# Designing a minibinder against ribosomal protein uL18

The target is uL18, a protein of the large ribosomal subunit. Its binding site spans a set of strands and the loops and helices around them, mixing hydrophobic side chains with polar ones, including several arginines.

Target sequence: MSIGKNVARLRRAKSTRVHIRKLGVPRLSVLRTGRHLYAQIFTADGSKVIAAANTLQSQVKDGLKNGKNSLAATKVGKLIAERAKAVGVDRIAFDRSGYLYHGRIKILADAARDAGLKF

Starting binder, 91 residues: GKYLLSFISVDGRPVEPQEIESDVDVDVDNPPIFTVTKDDKDDTEYKDKNGITIKVKTKGDKRELEITINGKTVTEKVDKNATVTVTIIKQ

Predicted starting complex, target first:
């Protein structure tokens, strides 16, 4: 794993999380692996995961070649928004986990907004 | 298979995910999730249905989380007062 890029990402993630904590709303956190994309919504204090979606789940991966492409990111974004609404959550803070806001991260976020999450 | 141990702490320093290989086959629709809070006592152990465990060890102003999956143990240091969620993520 590249030392320079991970240090920068982790530094960005710390700054973002300090800010989000002060907002007092649930947070949508993302993690990107080599093949897959994960989204979790945490309570504001971070003690519970109240909704989750990922590209390995059957609702996302059916018909897809791998879990990281743009379509998979869209499906995860829509699914996490649906699952959030099912538990009464419509307003969250987006925690990029230090990833830059483009590519699949942006696609996931845009799909979640289109499906009704406010952030 | 190949897994990541993802650590989320809203108040603490982010921890880089650690890779681990294991024969454990976890439910990807409901991945194992463990939460450790400041109220957990030293030597507290959490265990899930897959036999994955997290043991909490207090070391001064830090805690060590010992995560064991099928006999393999990974250790992460976190702030002793942090709430930390650990997710077992399939790669």
């Amino acid at each position: 794993m590249s030392i320079g890029k991970n240090v920068a990402r982790l530094r960005r993630a710390k700054s973002t999380r300090v800010h989000i904590r002060k907002l007092g709303v649930p947070r949508l956190s993302v993690l990107r692996t080599g093949r897959h994309l994960y989204a979790q919504i945490f309570t504001a204090d971070g003690s519970k995961v109240i909704a989750a979606a990922n590209t390995l789940q059957s609702q996302v991966k059916d018909g897809l070649k791998n879990g990281k492409n743009s379509l998979a990111a869209t499906k995860v974004g829509k699914l996490i928004a649906e699952r959030a609404k099912a538990v009464g959550v419509d307003r969250i803070a987006f925690d990029r986990s230090g990833y830059l806001y483009h590519g699949r991260i942006k696609i996931l976020a845009d799909a979640a907004r289109d499906a009704g999450l406010k952030f | 298979g190949k897994y990541l141990l993802s650590f989320i702490s809203v108040d603490g320093r982010p921890v880089e995910p650690q890779e681990i290989e294991s024969d454990v086959d976890v439910d990807v629709d409901n991945p194992p999730i463990f939460t450790v809070t400041k109220d957990d006592k030293d030597d507290t152990e959490y265990k899930d249905k897959n036999g994955i465990t997290i043991k909490v060890k207090t070391k001064g102003d830090k805690r060590e989380l010992e995560i064991t999956i099928n006999g393999k143990t990974v250790t992460e240091k976190v702030d002793k007062n942090a709430t930390v969620t650990v997710t077992i993520i399939k790669q």

All structures here are computed, and each effect on binding comes from a calculation rather than an experiment. Every design is made from the running best and compared with it, and replacements are always in the binder.

## D11→Y, E16→Y and V28→F

With these three loop replacements applied, predicted binding strengthens. D11 only grazes target R21, whereas Y11 lies against it and forms a hydrogen bond. E16 brushes target N6 and L10, while Y16 rests on V7 and L10. F28 keeps the valine's contact with target L56, adds Y38, and moves its backbone hydrogen bond from N54 to Q57.

The pose shifts: binder G12 and D29 gain hydrogen bonds to target K14 and S58, while binder T35 and T85 lose theirs. The rings plausibly bury more surface, though none can be credited alone. All three carry forward.

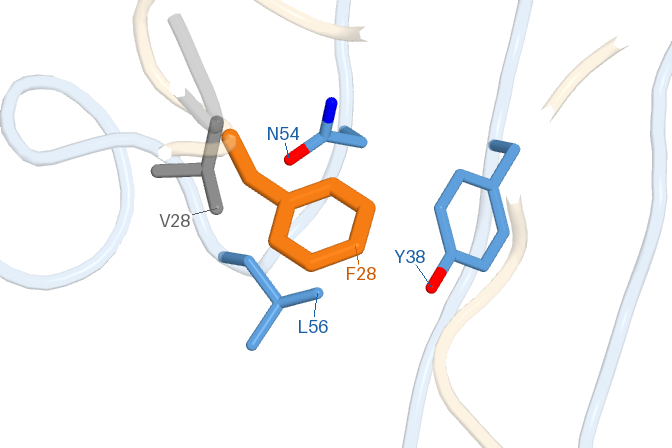
V28→F beside target Y38, N54 and L56, with the old side chain gray, the new one orange and target residues blue. Only one of the repeated predictions is pictured each time, with dashes for its possible hydrogen bonds; the discussion ignores those that don't recur across predictions.

## Y11→K

From what the model says, Y11→K likely diminishes binding greatly. The tyrosine leans on target R21 and hydrogen-bonds to it, but the lysine variant cannot be placed reliably. Losing the ring and putting a positive charge beside an arginine could both contribute.

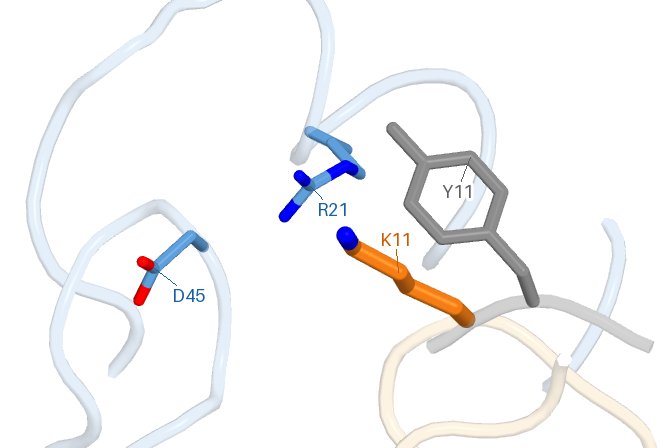
Y11→K near target R21 and D45.

## T35→Q

With T35→Q included, the binder is expected to underperform the running best. On its strand, threonine touches target S47. Glutamine reaches K48 and hydrogen-bonds to the backbone of S47 and V49. These added contacts do not explain the decline, so T35 stays despite having fewer partners.

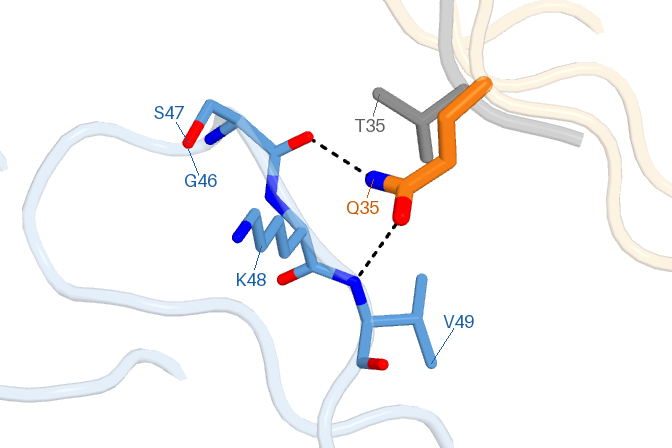
T35→Q beside target G46, S47, K48 and V49.

## T87→L

Relative to the running best, T87→L strengthens the predicted association. This strand position gives up a hydrogen bond to target Q40, and leucine only skims L31 and Q40. The contacts offer little explanation, although a nonpolar side chain may be easier to bury near target L31. L87 carries forward.

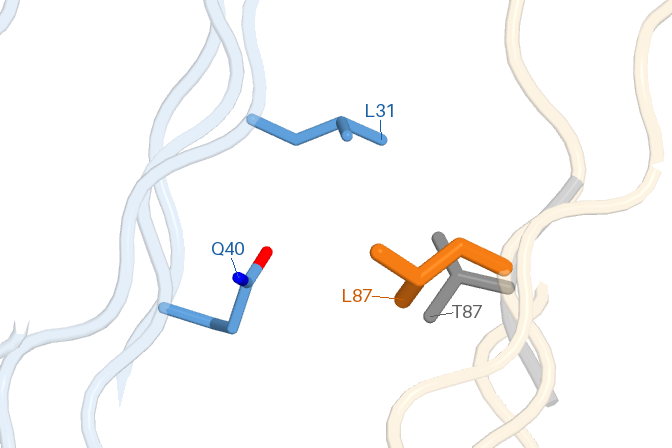
T87→L near target L31 and Q40.

## S9→D

For predicted binding, S9→D is very harmful. Both serine and aspartate make only glancing contact with target R17 from this loop, so the new charge gains no evident salt bridge. Elsewhere, binder Y16 loses target V7 and binder D29 settles against S58. Such small changes do not account for so large a drop.

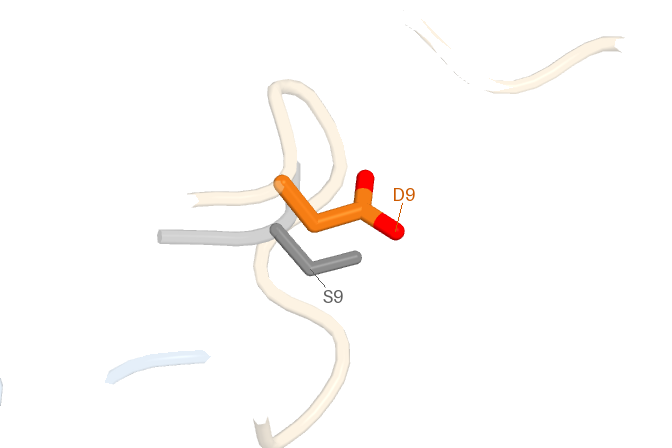
S9→D, with no target residue close enough to be drawn.

## D29→S, L87→A and Q91→S

The variant with these three replacements is predicted to bind much worse. In the running best, D29 hydrogen-bonds to target S58, L87 lies near target L31 and Q40, and the terminal Q91 bonds through its backbone to target T33 and R35. The variant has no dependable binding mode, and the three shortened side chains cannot be judged separately.

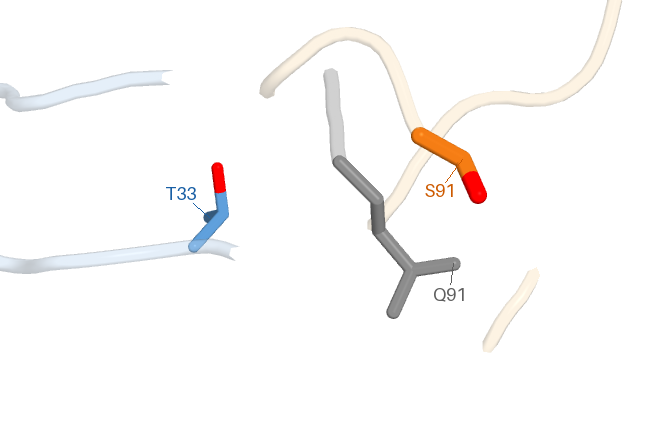
Q91→S near target T33, with the variant laid onto the earlier pose.

## P14→L, F28→L and I89→W

When these replacements are applied, binding should weaken sharply. Beforehand, P14 contacts target L10, F28 covers Y38 and L56, and strand residue I89 meets L31 and Y38. Afterward the model finds no convincing arrangement. Tryptophan may crowd the patch around target Y38, but the lost ring or proline could matter as much.

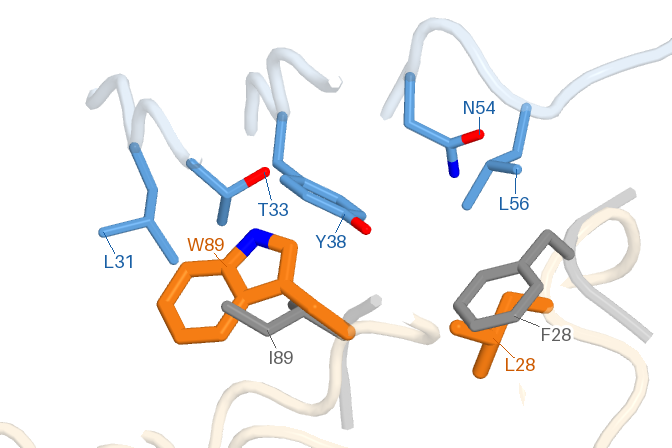
I89→W and F28→L near target L31, Y38 and L56, with the variant laid onto the earlier pose.

## V10→Q, F28→K and I89→F

The model says this trio likely diminishes binding. The binder adopts a different pose, with position 10 grazing target R17 instead of R27. K28 abandons target Y38 and L56 for a backbone hydrogen bond to R83, and F89 leaves target L31 and Y38 for L56 and Q57. Losing both contacts with Y38 may be part of the cost.

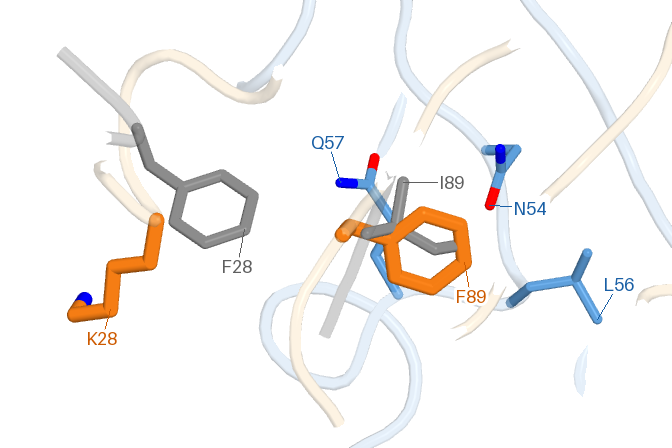
F28→K and I89→F near target N54, L56 and Q57, with the old binder laid onto the new pose.

## S9→D, D29→F and I33→N

Carrying these replacements, the binder is expected to fall far below the running best, and its position on the target becomes uncertain. Phenylalanine cannot make the side-chain hydrogen bonds that D29 offers target S58, and asparagine removes the hydrophobic strand contact with target V49. However, S9→D, near target R17, is already very costly alone, so the other two are not necessarily to blame.

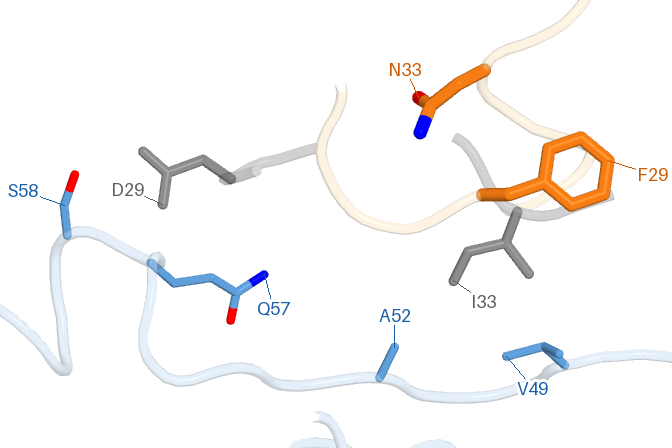
D29→F and I33→N near target V49, A52, Q57 and S58, with the variant laid onto the earlier pose.

## I8→Y and F28→L

Against the running best, this pair greatly weakens the modelled association. Strand residue I8 rests on target F42. Tyrosine also reaches target R17, R27 and S29, and hydrogen-bonds to R27 and D95. Meanwhile, L28 keeps only target L56, losing Y38 and the backbone bonds to N54 and Q57. Those losses may outweigh the additions, or the tyrosine may itself fit poorly.

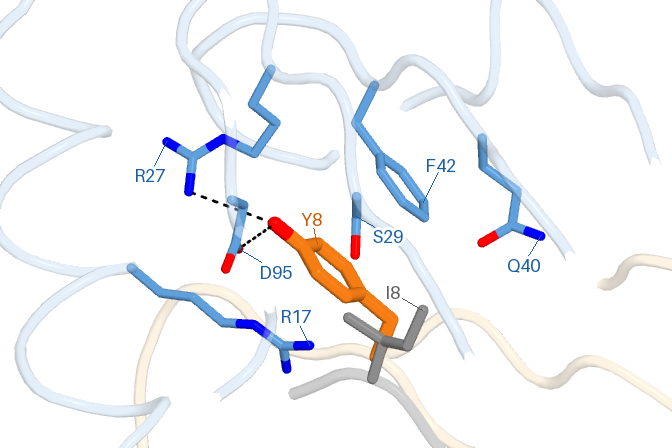
I8→Y among target R17, R27, S29, F42 and D95.

## Y16→M

For binding to the target, Y16→M is computed to be severely harmful. Tyrosine lies across the helical target residues V7 and L10, while methionine leaves no trustworthy pose. Methionine is hydrophobic too, which suggests that this surface favors the breadth and rigidity of a ring.

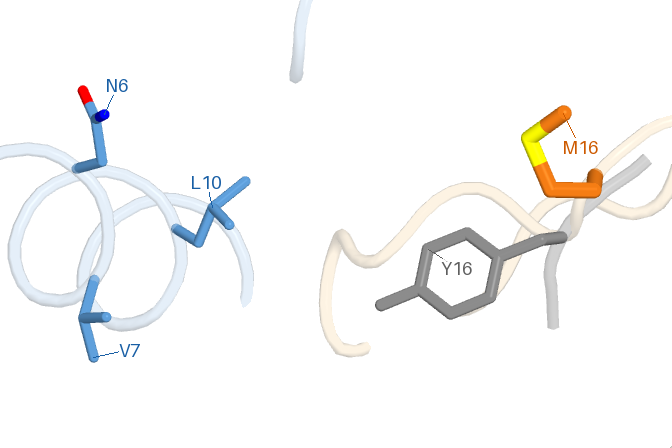
Y16→M near target N6, V7 and L10.

## Y11→N, Y16→T and T85→S

This variant is predicted to bind far worse and cannot be positioned with confidence. It removes the rings facing target R21, V7 and L10, and trims a methyl group from the strand residue touching target F42. The result agrees with the single tyrosine replacements and says little about T85→S itself.

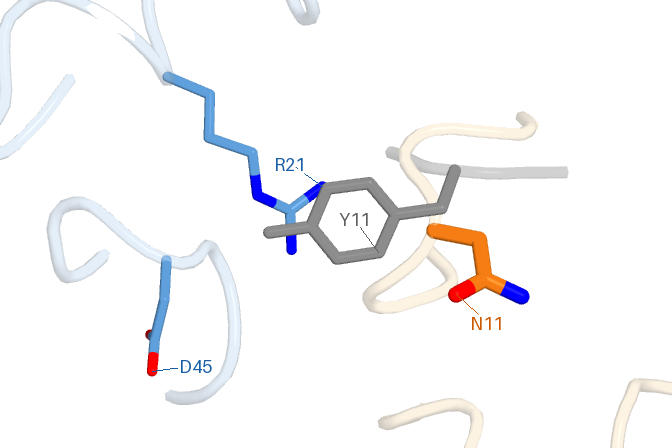
Y11→N near target R21 and D45.

## V10→I and I89→V

Once this pair is applied, contact with the target should strengthen. V10 only brushes target R27, whereas I10 nestles against R27, F42 and G46. V89 is smaller than isoleucine yet keeps target L31 and Y38, and binder T35 loses its contact with target S47. Better filling at position 10 is a plausible cause, but neither replacement is isolated. Both carry forward.

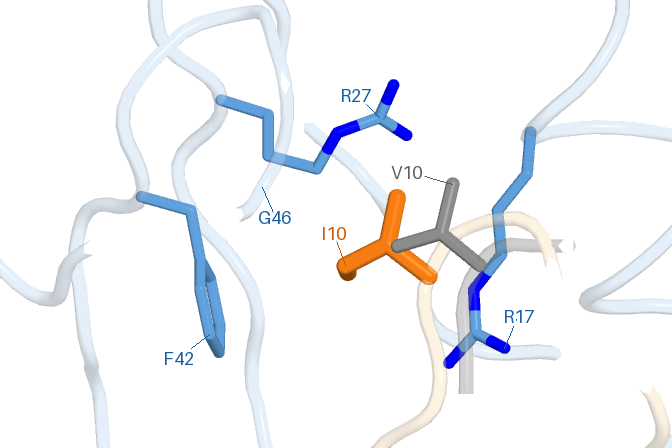
V10→I beside target R17, R27, F42 and G46.

## I10→V, Y16→S and F28→E

According to the model, these replacements likely cut binding steeply, leaving no well-defined complex. They shrink the side chain against target R27 and F42, remove the ring on V7 and L10, and put a charge where phenylalanine covers Y38 and L56. Each sacrifices nonpolar surface, and their shares of the loss are unknown.

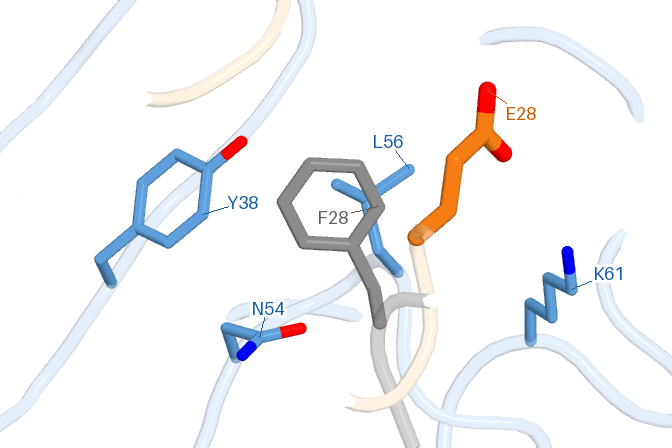
F28→E near target Y38, N54, L56 and K61.

## P31→M

With P31→M included, the binder is expected to track the running best closely. The loop proline just reaches target N54 and Q57, while methionine contacts Y38. Binder I10 also gains target R17, and binder T35 regains S47. The additions bring no clear benefit, and P31 stays.

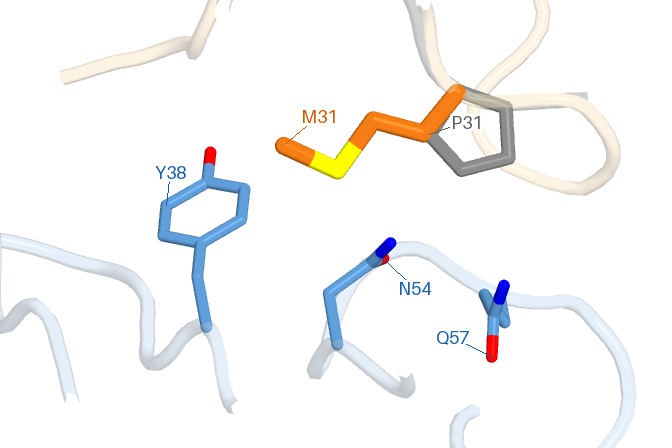
P31→M near target Y38, N54 and Q57.

## P31→A

Relative to the running best, P31→A leaves the predicted association about the same. Alanine keeps the faint contact with target N54 and drops Q57. Since a longer and a smaller side chain are both tolerated, this position probably contributes little. Proline again remains.

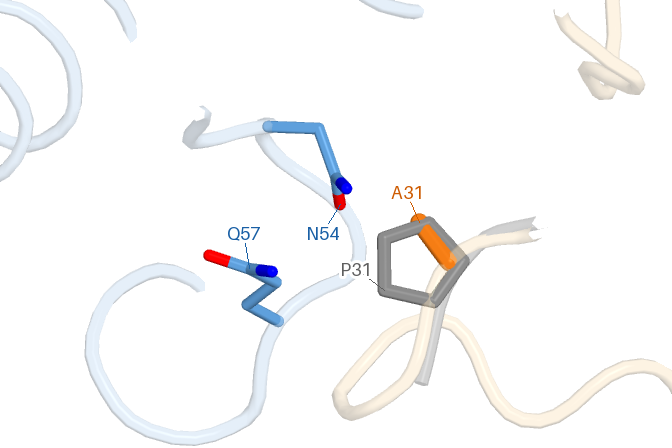
P31→A near target N54 and Q57.

## I10→V, Y16→E and V89→I

Together, these replacements are predicted to be very harmful, and the binder's placement becomes unreliable. Two of them restore earlier residues, one facing target R27 and F42 and the other L31 and Y38. That earlier combination holds a pose with Y16 present, so trading the ring for a charge beside target V7 and L10 is the likeliest cause of the collapse.

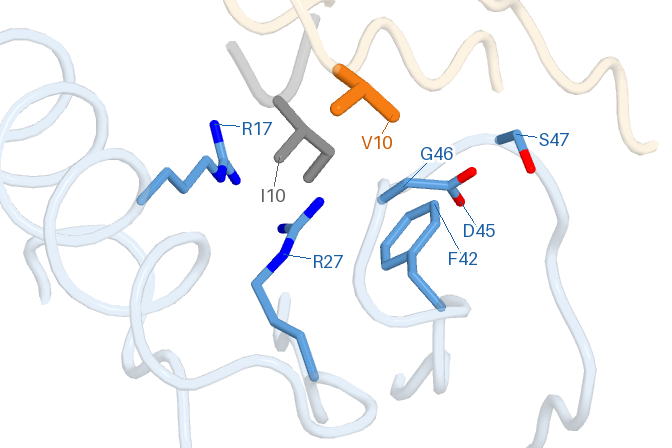
I10→V near target R17, R27, F42 and D45.

## The final design

The best design carries V10→I, D11→Y, E16→Y, V28→F, T87→L and I89→V. It has a confidently modelled interface and is predicted to bind far better than the start.

Final sequence: GKYLLSFISIYGRPVYPQEIESDVDVDFDNPPIFTVTKDDKDDTEYKDKNGITIKVKTKGDKRELEITINGKTVTEKVDKNATVTVLIVKQ

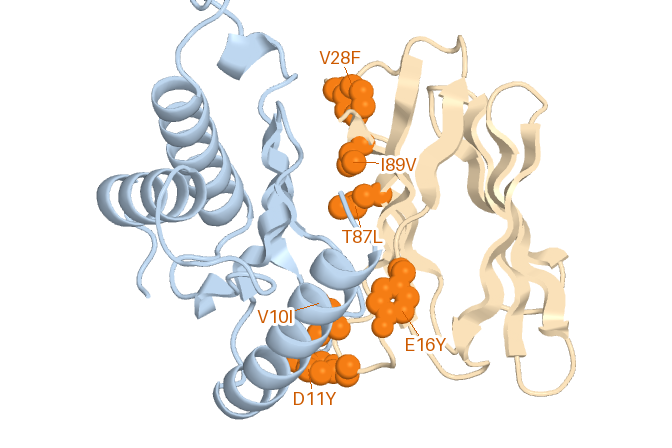
The final complex, with the target pale blue, the binder pale orange and the changed side chains as orange spheres.

## What uL18 wants from a binder

The predictions favor aromatic side chains at three binder loop positions. In the final design, Y11 lies against target R21, R27 and D45, hydrogen-bonding to R27 and the A44 backbone. Y16 covers target V7 and L10, and F28 covers Y38 and L56. Single replacements support both tyrosines, while the evidence for F28 comes only from combinations.

Around these, the model favors aliphatic side chains: binder I8 and I10 at target F42, binder I33 at target V49, and binder V89 at target L31 and Y38. It also prefers leucine to threonine at binder position 87. Polar contacts complete the interface, with binder D29 bonding to target S58 and the backbone of binder K90 and Q91 to target T33, G34, R35 and Y38. Binder position 31 appears permissive.

The predictions argue against lysine at binder position 11, methionine at 16, aspartate at 9 and glutamine at 35, and more tentatively against large rings at 8 or 89. Extra hydrogen bonds alone do not ensure better predicted binding, and they are best sought with the aromatic contacts left intact.